User: This nanobody is designed against the AgmX/PglI C-terminal domain-containing protein of Sandaracinus amylolyticus. How does it sit on its target?

Target: MLALALALVSLARADVPPPRPWYALVVREVRVVEAHAPTEDRDRAVLDVHRAMAGFVERVERCARDHGAGAEQGIVRARVRFDRSELPTRTSVVESTLGSAHRACVAEVLPSLAMRPAPRGDVTLDVVIASERRFAW

Starting nanobody: EVQLVESGGGLVQAGGSLRLSCAASGSISGFSVRRWYRQAPGKQRELVASILSLGDTYYVDSVKGRFTISRDNAENTLYLQMNSLKPEDTAVYYCWDWDIYDPDDDYWGQGTQVTVSS

Expert: All structures and binding effects here are computed, not measured, and may be mistaken. Numbering runs sequentially along each chain, without an antibody scheme.

The nanobody's Arg35, Tyr37, Gln44, Leu47 and Tyr58 meet the target loop from Arg84 to Pro88. CDR3 covers the following strand, Thr89 to Thr91, and all three CDRs touch the helical stretch from Ala107 to Pro111. Binder Asp56, Asp61 and Asp106 form salt bridges with target Arg59, Arg116 and Arg90, respectively. This is the first template, meaning the best design so far, on which edits are made.

User: Binder Phe31 in CDR1 rests on target Glu108, and Trp96 in CDR3 on target Thr89. What is the impact of Phe31→Asn/Trp96→Leu on binding strength?

Expert: Predicted binding strength decreases sharply, and no reliable pose emerges. Losing aromatic packing is a plausible cause, though either edit could be responsible.

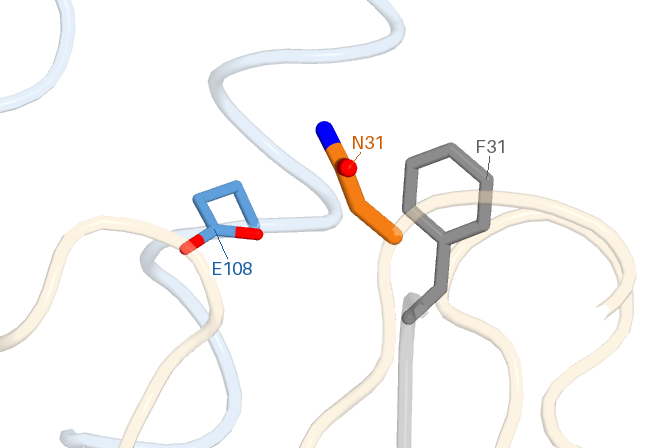
Phe31→Asn beside target Glu108, with the old side chain gray, the new one orange and target residues blue. Only one of the repeated predictions is pictured each time, with dashes for its possible hydrogen bonds; some don't hold up in repeat predictions, and the text doesn't count them.

User: Ser32 in CDR1 has no lasting target contact. Is binding enhanced by Ser32→Asn?

Expert: No, it is predicted to be greatly diminished. The nanobody's placement becomes uncertain, which the contacts do not explain.

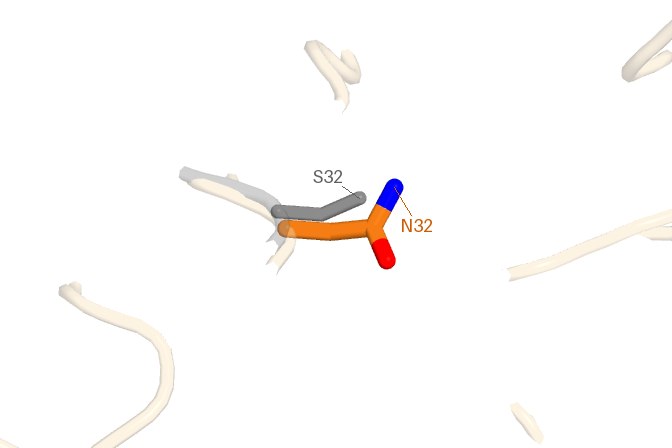
Ser32→Asn overlaid on the template's pose, with no target residue close enough to draw.

User: Ser50 in CDR2 grazes target Leu87. Would Ser50→Thr bind more weakly than the template, or more strongly?

Expert: Much more weakly, by prediction, with no dependable pose. There may be little room for threonine's extra methyl group.

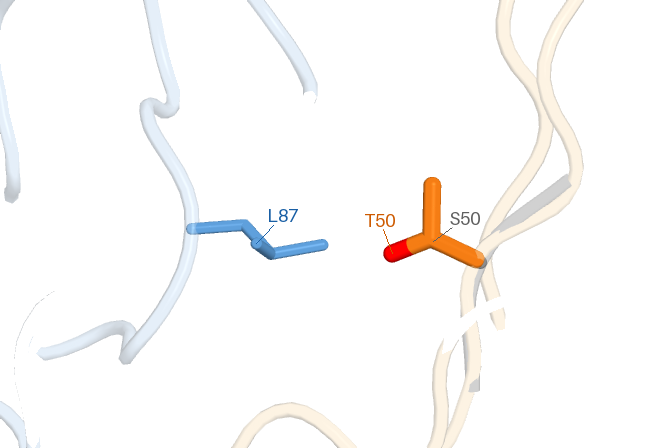
Ser50→Thr overlaid on the template's pose near target Leu87.

User: Tyr58 in CDR2 hydrogen-bonds to target Glu86 and lies against Leu87 and Ala114, while Asp104 in CDR3 brushes target Arg90. Determine whether binding rises after Tyr58→Glu/Asp104→Phe.

Expert: No, computed binding falls steeply, leaving no convincing complex. Glutamate removes the ring and could repel target Glu86, although the new phenylalanine may also contribute.

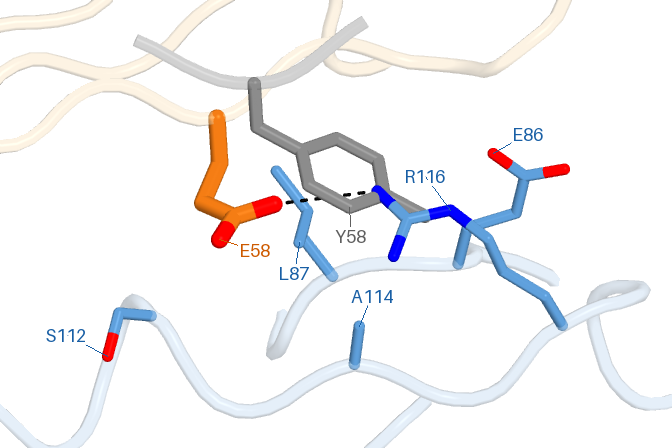
Tyr58→Glu among target Glu86, Leu87, Ala114 and Arg116.

User: In CDR3, Tyr101 touches target Ala107, and Asp106 packs and pairs with target Arg90. How does Tyr101→Arg/Asp106→Gly affect binding strength?

Expert: It is expected to decrease greatly, and the pose is unresolved. Removing a salt bridge while adding positive charge probably suits this arginine-bearing surface poorly.

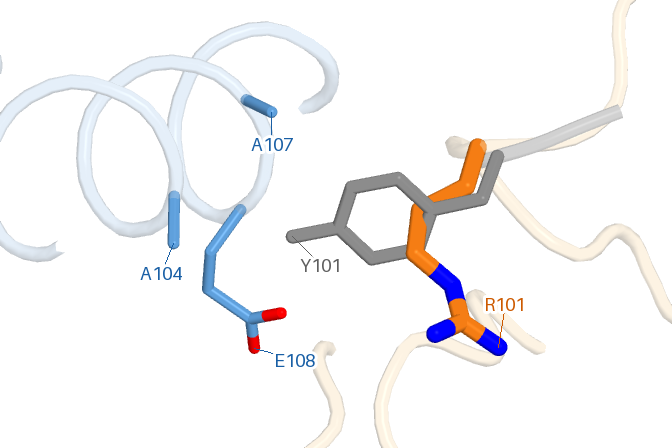
Tyr101→Arg near target Ala104, Ala107 and Glu108.

User: Binder Ser50 skims target Leu87, and binder Tyr101 leans on target Ala107. Does Ser50→Phe/Tyr101→Phe enhance binding?

Expert: No, modelled binding is heavily diminished, with no clear placement. Crowding at binder position 50 would fit the threonine result too, but the lost tyrosine hydroxyl cannot be excluded.

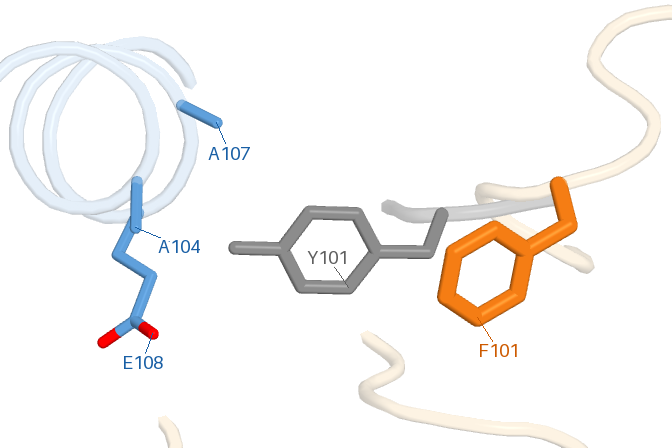
Tyr101→Phe overlaid on the template's pose near target Ala104, Ala107 and Glu108.

User: Trp98 in CDR3 lies across target Arg90 and Thr91. Would Trp98→Lys make binding weaker or stronger?

Expert: Far weaker, the prediction says, and no trustworthy pose remains. Lysine probably cannot replace the flat packing surface, and it brings a like charge toward target Arg90.

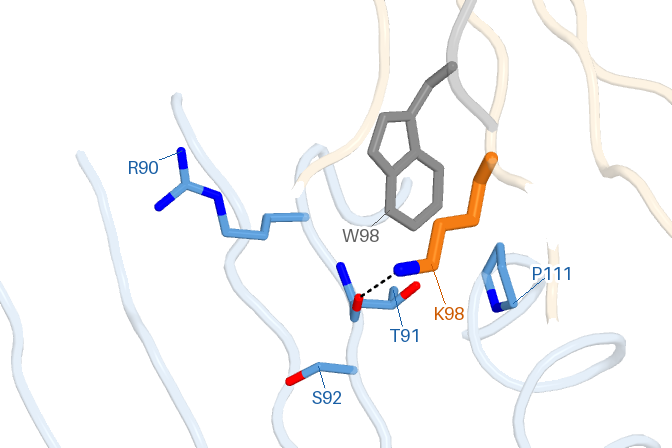
Trp98→Lys beside target Arg90, Thr91, Ser92 and Pro111.

User: In CDR3, Tyr101 contacts target Ala107, and the Pro103 backbone hydrogen-bonds to target Arg90. Does binding rise after Tyr101→Asn/Pro103→Val?

Expert: No, predicted binding falls a long way, without a settled pose. Replacing proline may loosen the loop, though that cannot be separated from the tyrosine's replacement.

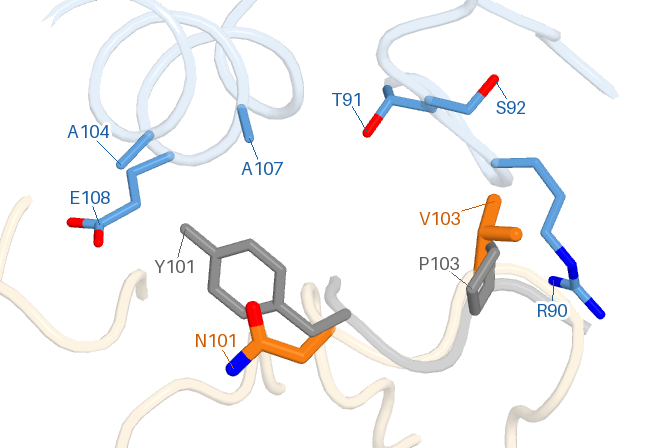
Tyr101→Asn/Pro103→Val overlaid on the template's pose near target Arg90, Ser92 and Ala107.

User: Binder Trp98 covers target Arg90 and Thr91, while Asp105 in CDR3 has no persistent contact. Identify the impact of Trp98→Tyr/Asp105→Asn.

Expert: Predicted binding strength increases, and this design becomes the template. Binder Tyr98 keeps a ring against target Arg90 and adds a hydrogen bond to the Thr91 backbone. That bond may explain the gain, but binder Asn105, still without a steady contact, could help indirectly.

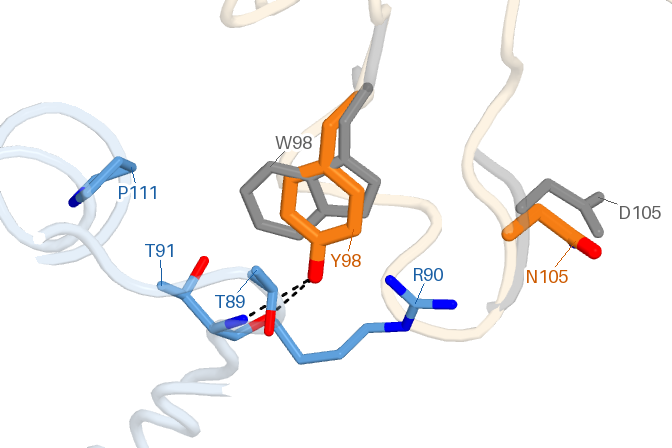
Trp98→Tyr/Asp105→Asn with target Thr89, Arg90, Thr91 and Pro111.

User: Binder Ser32 still lacks a regular partner, and binder Tyr101 sits on target Ala107. Is binding enhanced by Ser32→Asn/Tyr101→Met?

Expert: Yes, it is predicted to be enhanced, and both edits join the template. Neither new residue holds a steady contact, and binder Pro103 loses its bond to target Arg90, so contacts do not explain the gain. Ser32→Asn alone fares badly in the starting design, suggesting that its effect depends on the surrounding sequence.

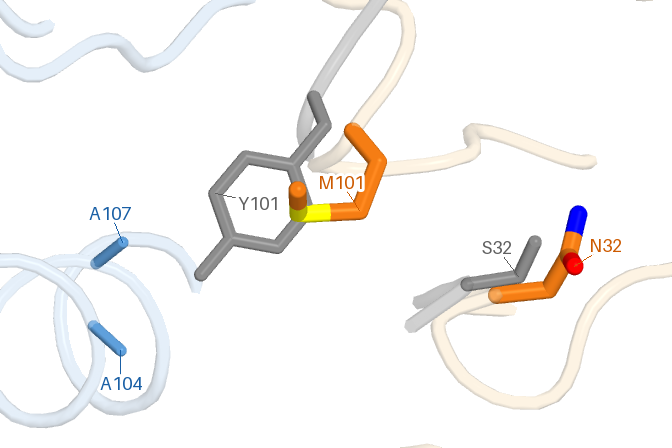
Ser32→Asn/Tyr101→Met with target Ala104 and Ala107.

User: Binder Tyr58 now hydrogen-bonds to target Glu86 and Arg116 and rests on Leu87 and Ala114. Binder Asp104 grazes target Arg90. Would Tyr58→Phe/Asp104→Ser bind more weakly or more strongly?

Expert: Much more weakly, as modelled. Binder Phe58 lies against target Leu87 and Arg116 but makes neither hydrogen bond, while binder Ser104 still only brushes Arg90. The missing hydroxyl is a likely cause, though the lost negative charge may matter too.

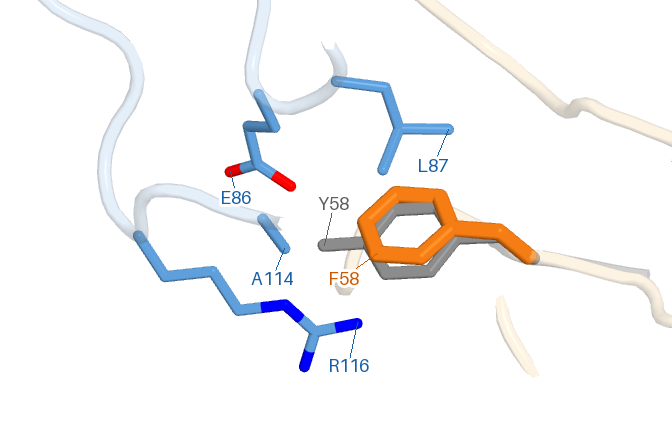
Tyr58→Phe among target Glu86, Leu87, Ala114 and Arg116.

User: Arg35 in CDR1 lies along target Leu87 and hydrogen-bonds to the backbones of Pro88 and Pro111. Binder Asp106 pairs with target Arg90. Determine whether binding rises after Arg35→Thr/Asp106→Lys.

Expert: No, it falls sharply in the prediction, with no reliable arrangement. Threonine is probably too short to reach those backbone carbonyls, and lysine could turn a salt bridge into repulsion.

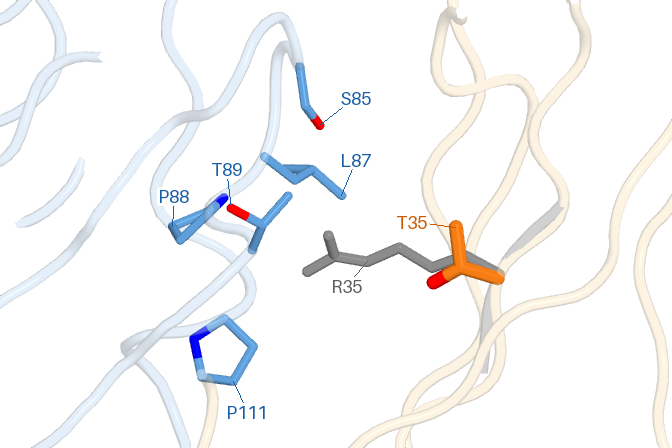
Arg35→Thr overlaid on the template's pose near target Leu87, Pro88 and Pro111.

User: Leu52 in CDR2 rests against target Pro111. What does Leu52→Phe do to binding strength?

Expert: Computed binding strength is essentially unaffected, so the template keeps leucine. The ring reaches target Leu87, Pro111 and Ser112, and binder Pro103 now touches target Ser92. Extra packing here apparently brings no net benefit.

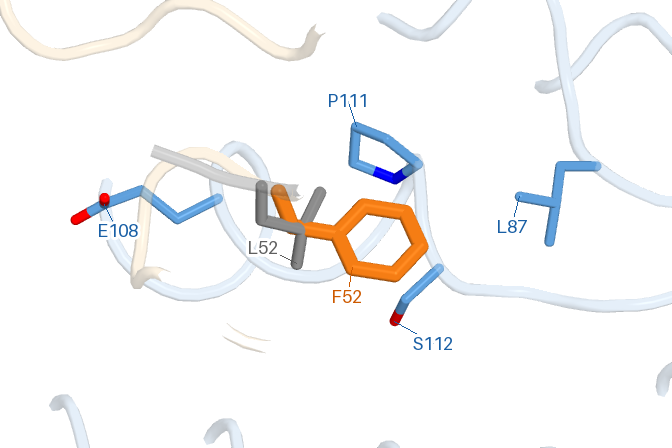
Leu52→Phe among target Leu87, Glu108, Pro111 and Ser112.

User: Binder Arg35 links the target backbone at Pro88 and Pro111, and Leu54 in CDR2 contacts target Glu108. Does Arg35→Asn/Leu54→Phe enhance binding?

Expert: No, predicted binding is greatly diminished. The pose shifts, binder Asn35 has no stable contact, and binder Phe54 meets target Arg59 and Val109. Binder Ser53 and Tyr98 gain hydrogen bonds, but Val33, Tyr37 and Asp56 lose their respective links to target Pro111, Ser85 and Arg59. The arginine may be what holds the original alignment, though the larger ring could also displace it.

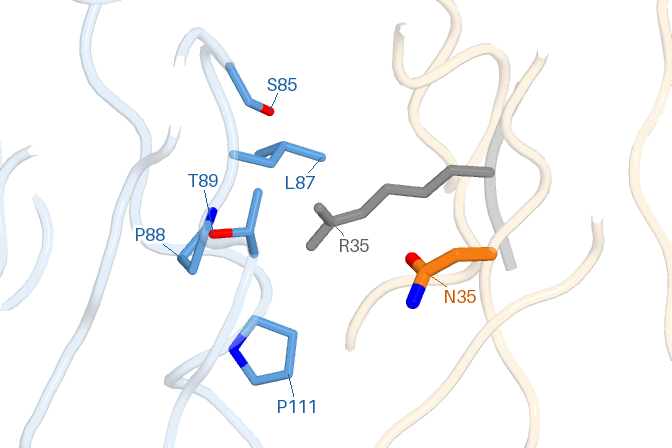
Arg35→Asn near target Leu87, Pro88 and Pro111.

User: Returning to binder Leu52 on target Pro111, would Leu52→Asn make binding weaker or stronger?

Expert: Stronger, by prediction, and the edit enters the template. Binder Asn52 only skims target Arg59 and Ser112. Since phenylalanine's added packing gains nothing, a small polar residue may suit these polar neighbours better, though no new bond accounts for it.

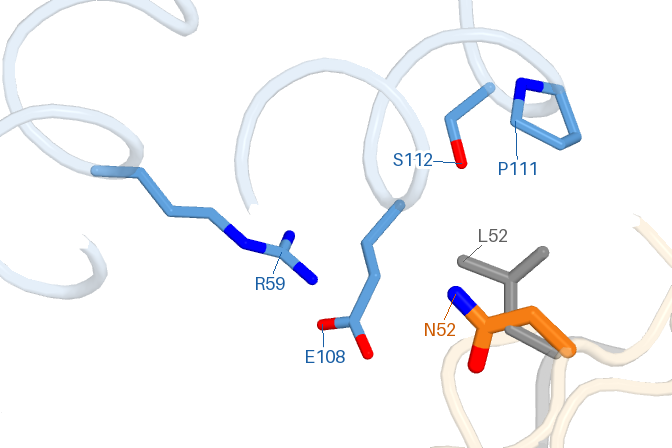
Leu52→Asn among target Arg59, Glu108, Pro111 and Ser112.

User: Binder Arg35 bonds to the target backbone at Pro88 and Pro111, and binder Tyr98 does so at Thr91. Does binding rise after Arg35→Lys/Tyr98→Phe?

Expert: No, modelled binding falls steeply, and the pose is undetermined. Charge and ring are both preserved, so the loss probably involves arginine's branched hydrogen-bonding group, tyrosine's hydroxyl, or both.

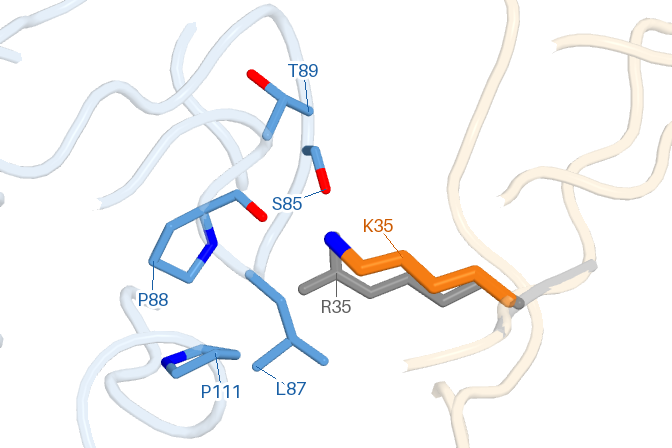
Arg35→Lys overlaid on the template's pose near target Leu87, Pro88 and Pro111.

User: Binder Tyr58 hydrogen-bonds to target Glu86 and Arg116, and binder Tyr98 to the target's Thr91 backbone. Identify the impact of Tyr58→Phe/Tyr98→Phe.

Expert: Predicted binding strength decreases. The rings still pack, Phe58 on target Leu87 and Arg116 and Phe98 on target Arg90, but their hydrogen bonds vanish, and binder Asp106 loses its packing on Arg90. New bonds from binder Ser53 to target Glu108 and binder Pro103 to target Arg90 apparently cannot make up for the hydroxyls.

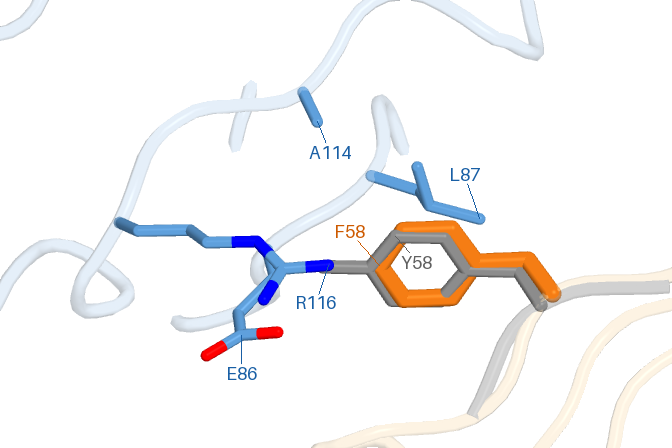
Tyr58→Phe beside target Glu86, Leu87, Ala114 and Arg116.

User: Binder Leu54 now lightly touches target Arg59 and Glu108, and binder Trp96 rests on target Thr89. Is binding enhanced by Leu54→Trp/Trp96→Phe?

Expert: No, it is predicted to be much diminished. Binder Trp54 presses against target Arg59, Glu108 and Val109, and both it and binder Ser53 hydrogen-bond to Glu108. However, binder Phe96 scarcely reaches target Thr89, and binder Asp106 stops packing against target Arg90. Losses along the strand may outweigh the gains, or bulk at position 54 may itself be costly.

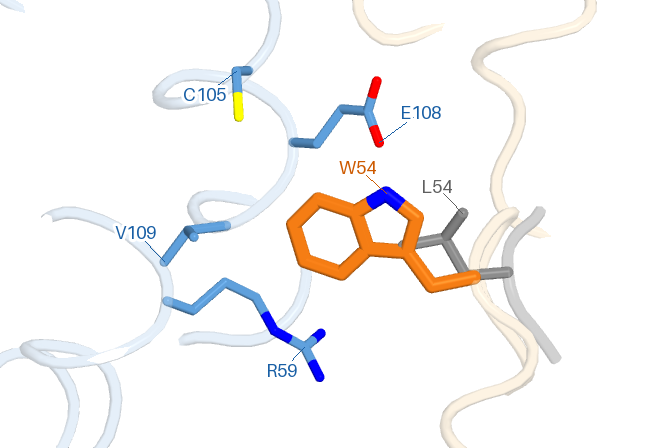
Leu54→Trp among target Arg59, Cys105, Glu108 and Val109.

User: Which design is best overall?

Expert: The one carrying Ser32→Asn/Leu52→Asn/Trp98→Tyr/Tyr101→Met/Asp105→Asn. It is predicted to bind far better than the start, with a confidently modelled interface.

Final nanobody: EVQLVESGGGLVQAGGSLRLSCAASGSISGFNVRRWYRQAPGKQRELVASINSLGDTYYVDSVKGRFTISRDNAENTLYLQMNSLKPEDTAVYYCWDYDIMDPDNDYWGQGTQVTVSS

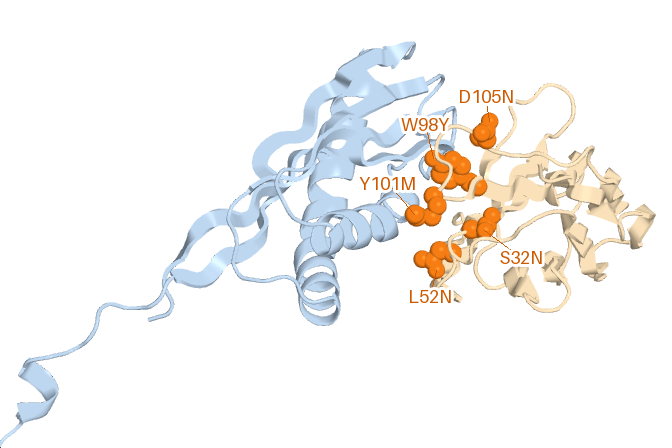
The whole final complex, with the target pale blue, the binder pale orange and side chains that differ from the start as orange spheres.

User: What does this target want from a binder?

Expert: The predictions favor side chains that both pack and hydrogen-bond: binder Arg35 reaching the target backbone at Pro88 and Pro111, binder Tyr58 meeting target Glu86 and Arg116, and binder Tyr98 lying on target Arg90 while bonding to the Thr91 backbone. They also favor keeping binder Trp96 over target Thr89 and binder Asp106 opposite target Arg90. Much of this rests on paired edits, so individual contributions remain uncertain.

The best design also retains its framework contacts with the target loop and the salt bridges of binder Asp56 and Asp61, which no edit tests directly. In CDR2, the predictions prefer a small serine at 50 and a polar asparagine at 52.

They disfavor positive charge at binder positions 98 and 106, stripping the hydroxyls from 58 and 98, and replacing Arg35, even with lysine. Large rings at 52 or 54 add contacts without improving predicted binding in any design that carries them.